Substitutions in a minibinder against a DUF3088 domain-containing protein

The starting design was a helical minibinder of 78 residues, modelled with its second and third helices lying against loops of a DUF3088 domain-containing protein from Alphaproteobacteria.

Target sequence: MSDAPDRLFILDREFDDPAFPGASFYCRDCILVEGLLAMFPERTTHLEVIRVPWPRPRPLVVEAIGEANQNLPALVFSDGGYVNDIKPLLEALHTRHGFPEPHP

Starting design: SYRQELEDIIEKARKIAKKLKSKKAREWAYQMHYDQLERVMHEEKKELKEEGKGEKELKEAEELYLSMLKELREIFSQ

Predicted structure:
Amino acid sequence: MSDAPDRLFILDREFDDPAFPGASFYCRDCILVEGLLAMFPERTTHLEVIRVPWPRPRPLVVEAIGEANQNLPALVFSDGGYVNDIKPLLEALHTRHGFPEPHP
Amino acid sequence: SYRQELEDIIEKARKIAKKLKSKKAREWAYQMHYDQLERVMHEEKKELKEEGKGEKELKEAEELYLSMLKELREIFSQ
């Protein structure tokens, strides 16, 4: 239990939105997190990174933190807690996994 | 109100679902309205937190959203 990784759910880096036919998008917060993963790979050793498609439901997210909590990115702690707002998520990446903090 | 915003989305979904024939078009409409409900619910929870509301009010907002989502599934399952 205490040895299990935290799970980091991120939207696929490029996706469509049916409200905007013909356009493709990225999620601003997910791309930020992808940048951290790419720049500090040595700090990812206790993270399980799970990339999910945009359409709902997102079944792995629903199973982990419920249908009302599908906004991403989300960090699910090995003890069952989670954060899915960007500011507390970046703080948790810092305190739990040693990523640097965003500059104030 | 929060309830009215969710109900307005559901009514639009009902009207559109009656008009759409193809399975692909119905799936796209389903996804669009799902996203709209979710956005309204997340904004409501943000506002409740800013007003200092507690777990009861947050849970009530989630429960209403989930009931609307059940309705949305029923609309597009016909």
């Amino acid at each position: 239990m205490s040895d299990a990784p935290d799970r980091l759910f991120i939207l696929d880096r490029e996706f469509d939105d049916p409200a905007f036919p013909g356009a493709s998008f990225y999620c601003r917060d997910c791309i930020l997190v992808e940048g951290l993963l790419a720049m500090f790979p040595e700090r990812t050793t206790h993270l399980e990174v799970i990339r999910v498609p945009w359409p709902r439901p997102r079944p792995l997210v629903v199973e982990a933190i419920g249908e009302a909590n599908q906004n991403l990115p989300a960090l699910v702690f090995s003890d069952g807690g989670y954060v899915n707002d960007i500011k507390p998520l970046l703080e948790a990446l810092h305190t739990r996994h040693g990523f640097p903090e965003p500059h104030p | 109100s929060y309830r009215q915003e969710l109900e307005d989305i559901i009514e639009k979904a009902r009207k559109i679902a009656k008009k759409l024939k193809s399975k692909k078009a119905r799936e796209w409409a389903y996804q669009m309205h799902y996203d709209q409900l979710e956005r309204v619910m997340h904004e409501e929870k943000k506002e409740l937190k800013e007003e200092g509301k507690g777990e009861k009010e947050l849970k009530e907002a989630e429960e209403l959203y989930l009931s609307m989502l059940k309705e949305l599934r029923e609309i597009f399952s016909q």

Helix 2 supplied most of the interface. Binder residues Q31, Y34, D35 and E38 surrounded the target's R56, with both acidic side chains forming salt bridges to it. Earlier in that helix, W28 and M32 rested on target P18 and A19, and further along, M41 and H42 met target A68 and N71. Helix 3 covered target E67 and A68. All structures described here, and all gains, losses and unchanged outcomes, were computational estimates rather than measurements. Each new design was made from the best one so far, called the template.

The first substitution was E38Q, at a helix 2 glutamate that formed a salt bridge with target R56. When it was applied, binding was predicted to weaken greatly. The binder could not be placed reliably, so there were no new contacts to inspect. Glutamine has nearly the shape of glutamate without its charge, which suggested that the charge mattered.

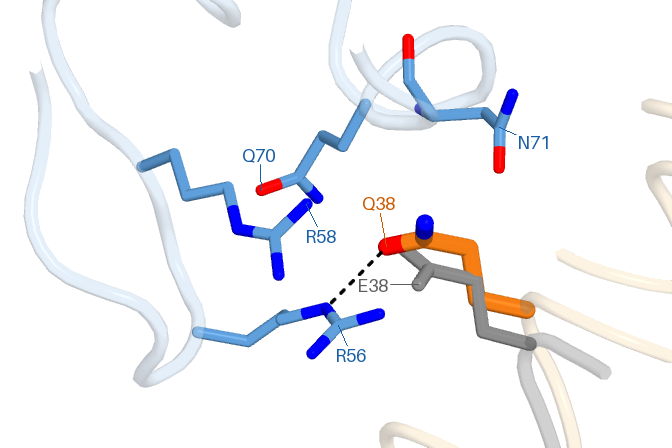
E38Q near target R56, Q70 and N71, with the old side chain in gray, the new one in orange and target residues in blue. In every panel, a dashed line is a polar contact in that particular model; the discussion ignores those that don't recur across predictions.

D35F replaced a helix 2 aspartate that lay against target W54 and paired with R56, close to the like charge of target D17. In short, the likely result was much worse binding. No trustworthy arrangement of the complex emerged. Any relief from repulsion was probably outweighed by losing the salt bridge or by having to fit a bulky ring.

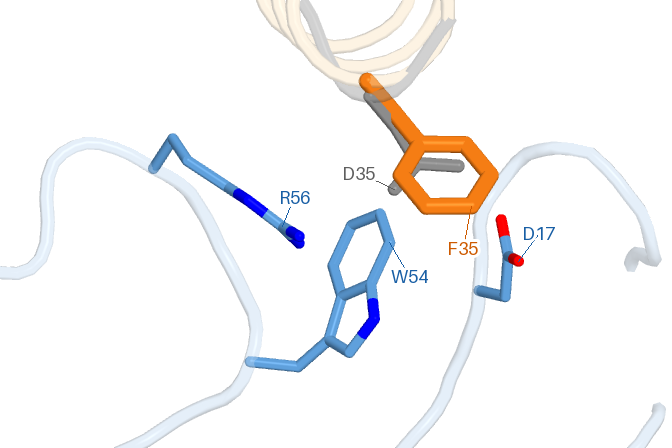
D35F beside target D17, W54 and R56.

M32I changed the helix 2 methionine that rested on target A19. Predicted binding was better than that of the template, and this design took its place. Isoleucine touched target P18 as well as A19, while binder E38 gained packing against target R56. The branched, less flexible side chain probably fitted this small nonpolar patch more closely.

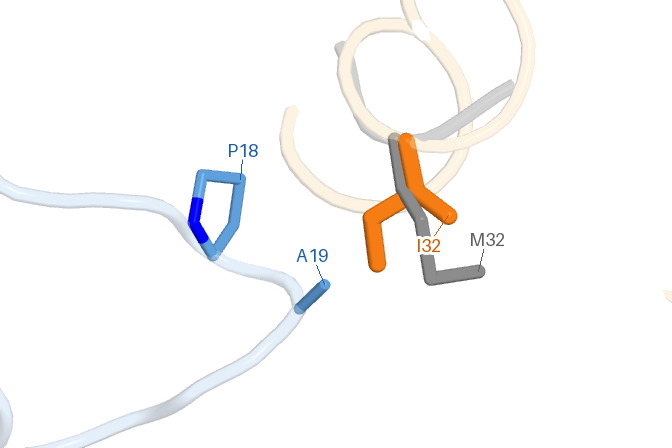
M32I beside target P18 and A19.

D35L put leucine in place of the aspartate that now lay against both target W54 and R56 and formed a salt bridge with the latter. With this substitution, the hold on the target was expected to loosen sharply. Leucine kept only the W54 contact, and binder E38 lost its packing against R56. A nonpolar group of similar size apparently could not stand in for the carboxylate.

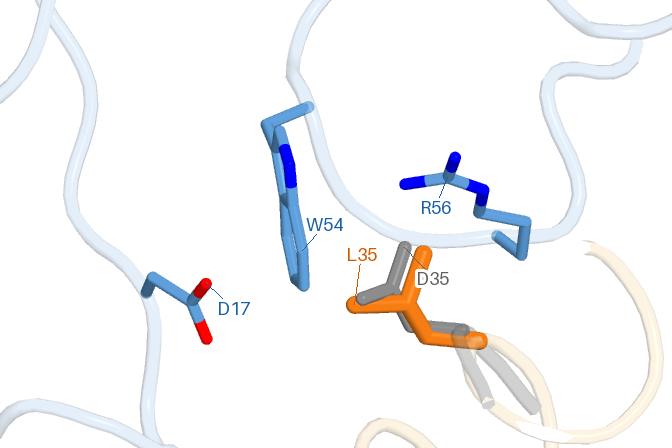
D35L with target D17, W54 and R56.

On helix 3, L69I altered a leucine that leaned on target E67. The verdict was likely no change in binding, and the template was kept. Isoleucine only grazed E67, and binder D35 and E38 lost their packing against target R56, though not their salt bridges. The contacts did not explain why these losses were tolerated.

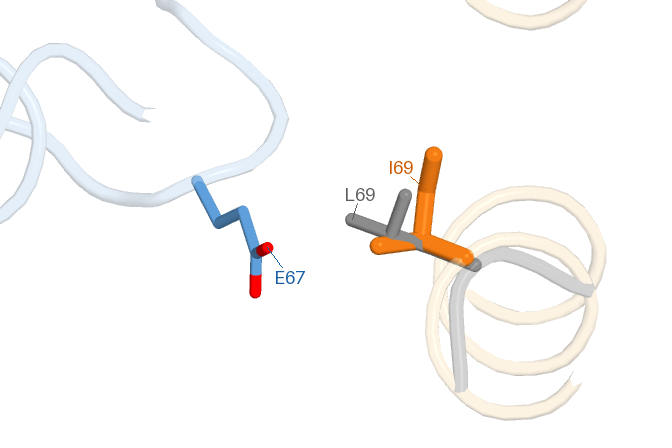
L69I next to target E67.

E38Y exchanged the glutamate that lay along target R56, and paired with its charge, for tyrosine. Computed binding fell far below that of the template. The tyrosine touched target R56, A68 and Q70 and made hydrogen bonds to N71 and the Q70 backbone. Binder Y34 reached target P57, and binder R39 paired with target D17 while approaching the like charge of R56. However, the salt bridge from position 38 was gone, binder Q31 let go of target P55 and R56, and binder I32 left target A19. The new contacts seemed to be worth less than those they displaced.

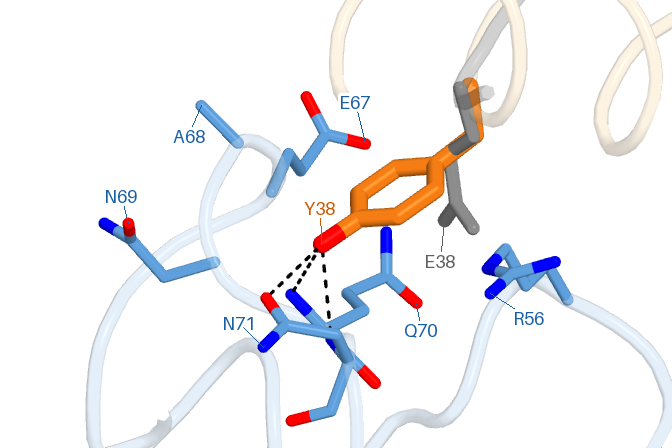
E38Y among target R56, A68, Q70 and N71.

Q31Y replaced a helix 2 glutamine that sat against target P55 and made a hydrogen bond to the backbone of R56. Once it was applied, binding was predicted to drop steeply. The binder's position was too uncertain to interpret. A rigid aromatic ring plausibly could not reproduce the backbone hydrogen bond of a slender, flexible amide.

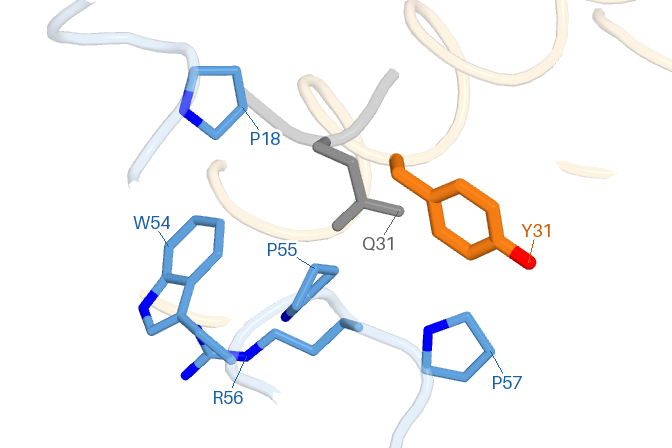
Q31Y near target W54, P55 and R56.

H42V changed the helix 2 histidine that rested against target N71. The short version was likely better binding, and this design, carrying both M32I and H42V, became the template. Valine kept the N71 contact. Binder E38 shifted its packing from target R56 to Q70 while retaining the salt bridge, and binder K45 gained a hydrogen bond to the backbone of target A68. The smaller side chain may have let this part of the helix settle closer to the loop.

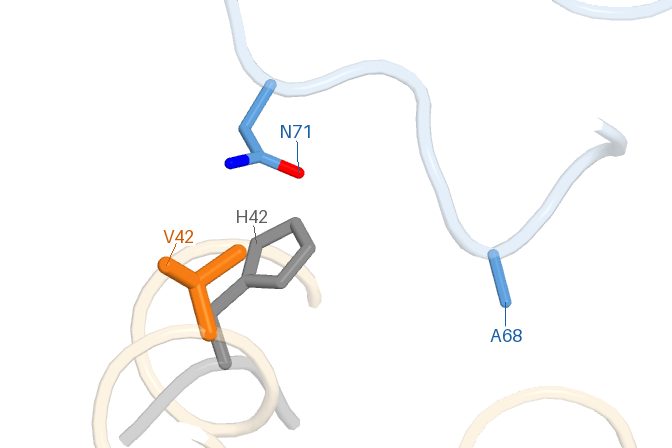
H42V beside target A68 and N71.

E38F removed the glutamate that now bridged to target R56 and touched Q70. Modelled binding was worse than the template's. The binder sat differently, with phenylalanine against target P5, L47 and E48. Losing the charge pair may have disfavored the original arrangement, so the result said little about how phenylalanine would fit there.

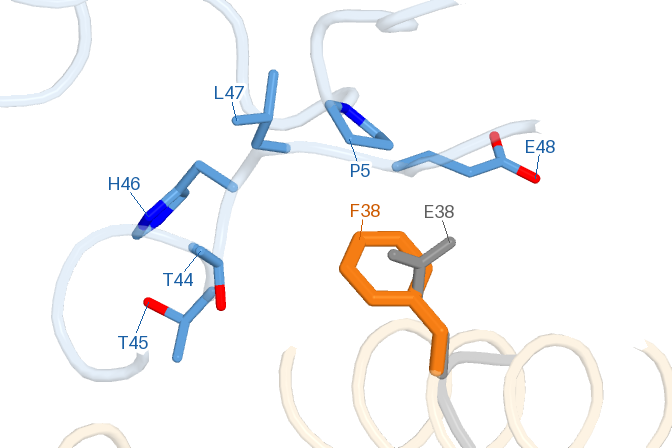
E38F near target P5, L47 and E48, with the old binder laid onto the new pose.

E38N put a short, neutral amide in place of the same glutamate, between target R56 and Q70. With this change, the association was expected to become much weaker. Asparagine touched R56 and made a hydrogen bond to it, and binder Y34 gained contacts with target P57 and E67. Binder D35 lost its packing on R56, however, and binder K45 lost its bond to target A68. A neutral hydrogen bond appeared to be a poor replacement for the salt bridge.

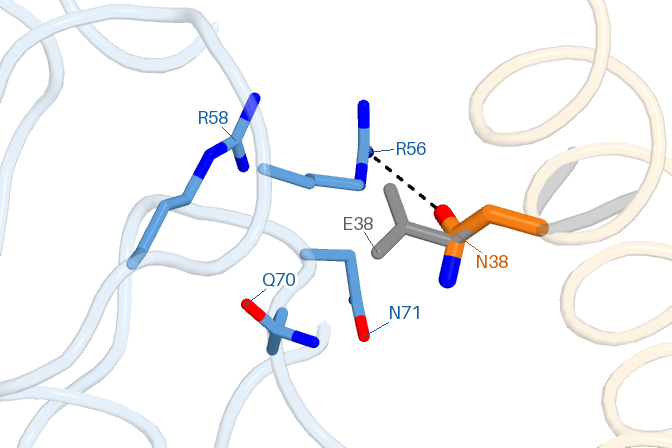
E38N with target R56, Q70 and N71.

E38D shortened that glutamate, the partner of target R56 and Q70, by one carbon. In brief, binding was likely worse. Aspartate still formed the salt bridge and lay against R56, but it did not reach Q70. Charge alone therefore seemed insufficient, and the length of glutamate probably contributed too.

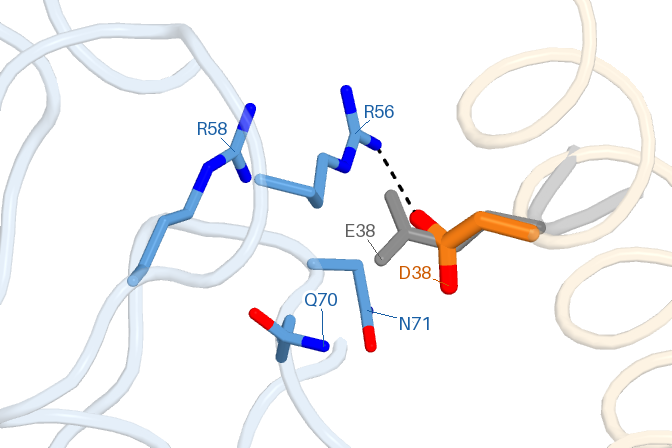
E38D near target R56, Q70 and N71.

R73H replaced the helix 3 arginine that formed a salt bridge with target E67. Predicted binding was far poorer than that of the template. Histidine made no lasting contact with the target, although binder Q31 gained packing against target R56. Being shorter and mostly uncharged at neutral pH, histidine was presumably unable to serve as a partner for E67.

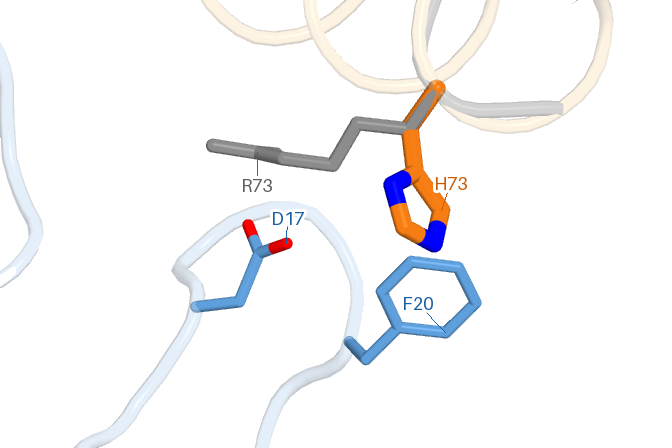
R73H with target D17 and F20, the old binder superimposed on the new pose.

Y65K changed a helix 3 tyrosine that covered target A68. When it was introduced, binding was predicted to weaken severely. No dependable placement of the binder was found. An aromatic ring offers a broad surface to an alanine methyl group, and a flexible, charged lysine may have provided neither that surface nor the same support for the binder's own helices.

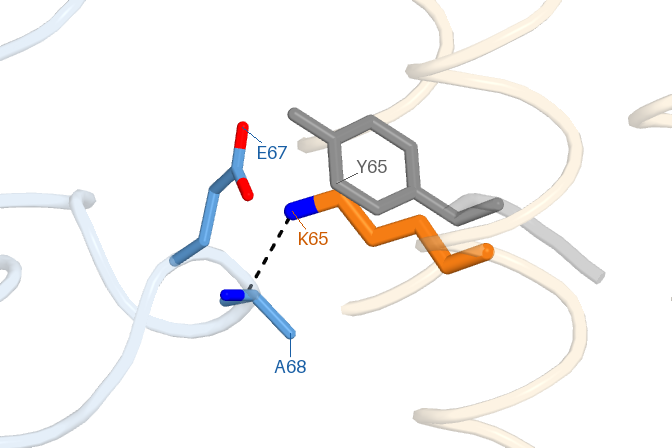
Y65K beside target E67 and A68.

E38T placed threonine where glutamate had paired with target R56 and touched Q70. The likely outcome was much worse binding. Threonine scarcely reached R56, binder D35 no longer packed against that arginine, and the bond from binder K45 to target A68 disappeared. Threonine apparently lacked both the charge and the reach needed here.

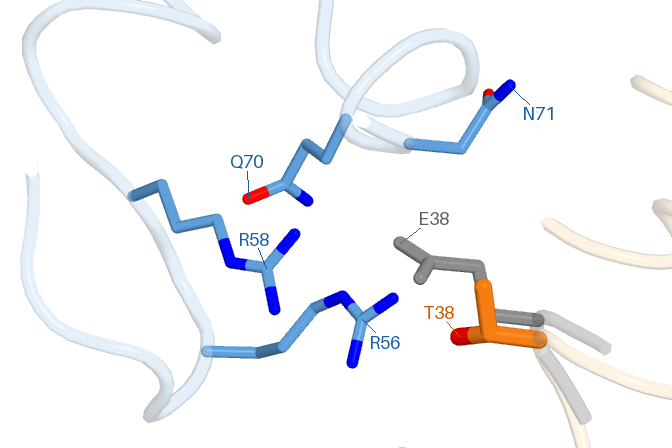
E38T alongside target R56, Q70 and N71.

W28Y exchanged the helix 2 tryptophan lying on target P18 for a smaller aromatic residue. Computed binding was on par with that of the template, which was retained. Tyrosine lay on P18 as well. Proline often packs well against aromatic faces, and either ring seemed adequate.

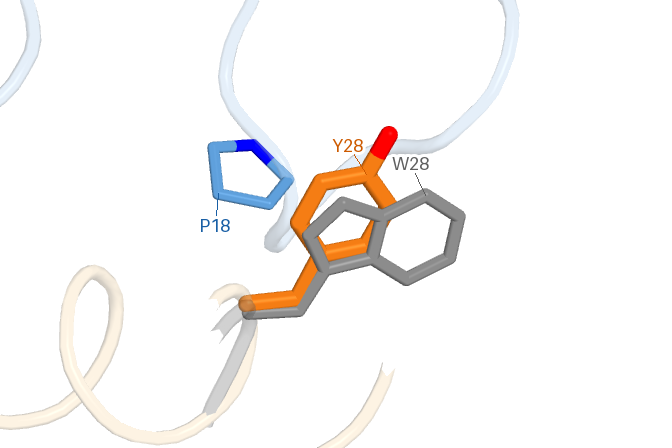
W28Y next to target P18.

K46Q altered a helix 2 lysine that had no persistent contact with the target. With it applied, binding was expected to stay about the same, and it was not carried forward. Glutamine formed a hydrogen bond to target D85. Such a bond at the rim of an interface may have done little more than replace bonds to water.

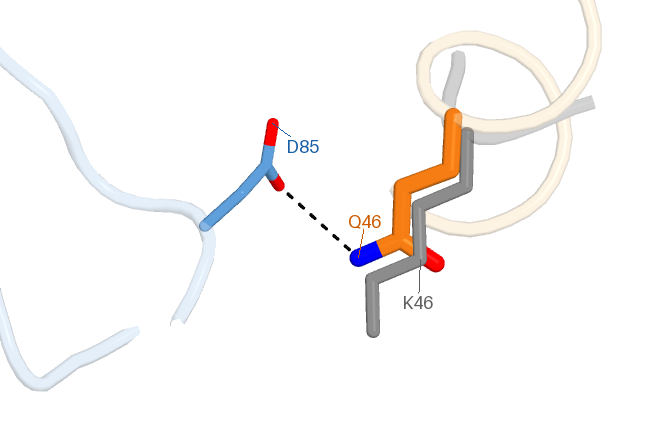
K46Q next to target D85.

I32M restored methionine in place of the isoleucine that spanned target P18 and A19. Put briefly, binding was likely worse. Methionine again touched only A19. This supported the inference that covering P18 was useful, and suggested that isoleucine kept its advantage with binder V42 present.

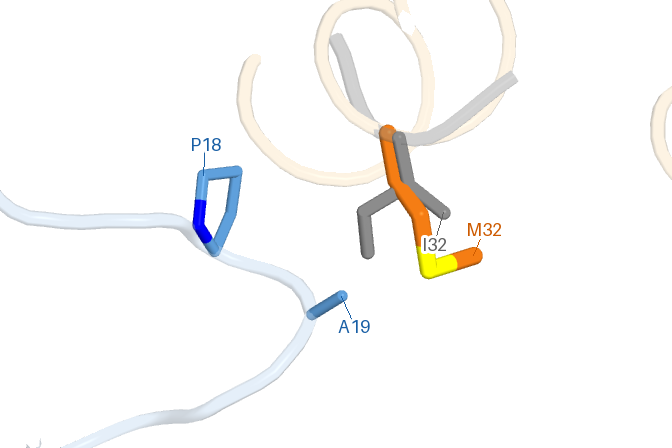
I32M with target P18 and A19.

D35E lengthened the aspartate that sat against target W54 and R56, bridging to the arginine near target D17. Predicted binding was much weaker than the template's. The binder shifted, the new glutamate found no stable partner, and binder E38 lost contact with target Q70. Since the charge was unchanged, the likely cause was geometry, with this site suiting only a short acidic side chain.

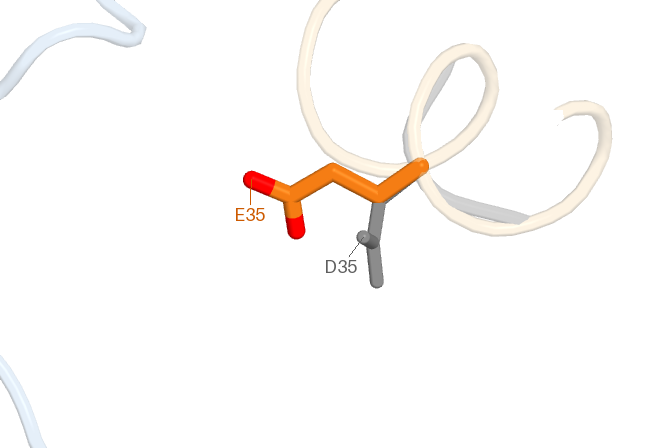
D35E with the old binder laid onto the new pose and no target residue near enough to be drawn.

L69A trimmed the helix 3 leucine that leaned on target E67. When it was applied, the grip on the target was predicted to weaken greatly. Alanine made no consistent target contact, although binder Y34 gained a hydrogen bond to E67. Isoleucine had been tolerated while hardly touching E67, so nonpolar bulk here may have mattered as much for supporting neighboring binder residues as for direct contact.

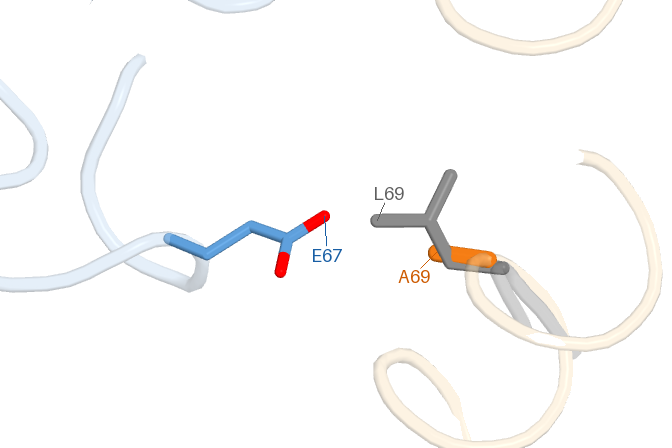
L69A beside target E67.

The best design overall carried M32I and H42V. It was predicted to bind far better than the starting design, and its interface was modelled with confidence. Among its contacts absent at the start, binder K45 made hydrogen bonds to target N69 and the A68 backbone, and binder K49 formed a salt bridge with target D85, although neither lysine had been substituted.

Final design: SYRQELEDIIEKARKIAKKLKSKKAREWAYQIHYDQLERVMVEEKKELKEEGKGEKELKEAEELYLSMLKELREIFSQ

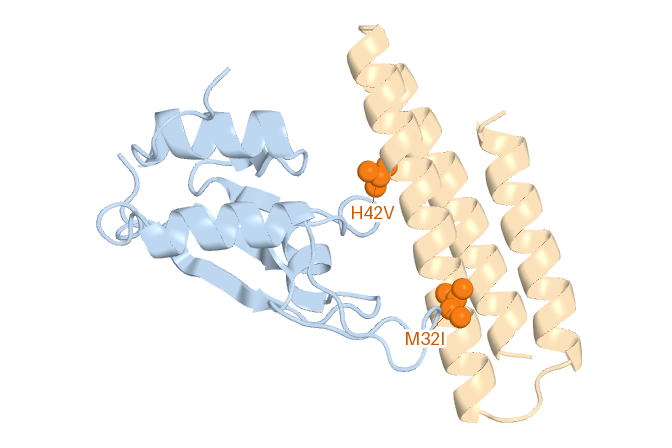
The whole final complex, with the target in pale blue, the binder in pale orange and the side chains that differ from the start as orange spheres.

Taken together, the predictions favored a binder that held target R56 with acids of particular lengths, aspartate at 35 and glutamate at 38, while glutamine at 31 bonded to the arginine's backbone. Around this center they favored compact, branched nonpolar residues, with isoleucine at 32 over target P18 and A19 and valine at 42 against target N71. Either tryptophan or tyrosine served at 28. On helix 3, target E67 and A68 were best matched by tyrosine at 65, leucine or isoleucine at 69 and arginine at 73.

The predictions argued against neutralizing or resizing either acid, placing tyrosine at 31 or lysine at 65, shrinking position 69 to alanine, and giving up the salt bridge to target E67. Added contacts did not by themselves improve predicted binding. The computed gains came from adjusting the packing on either side of the R56 site while leaving its salt bridges intact.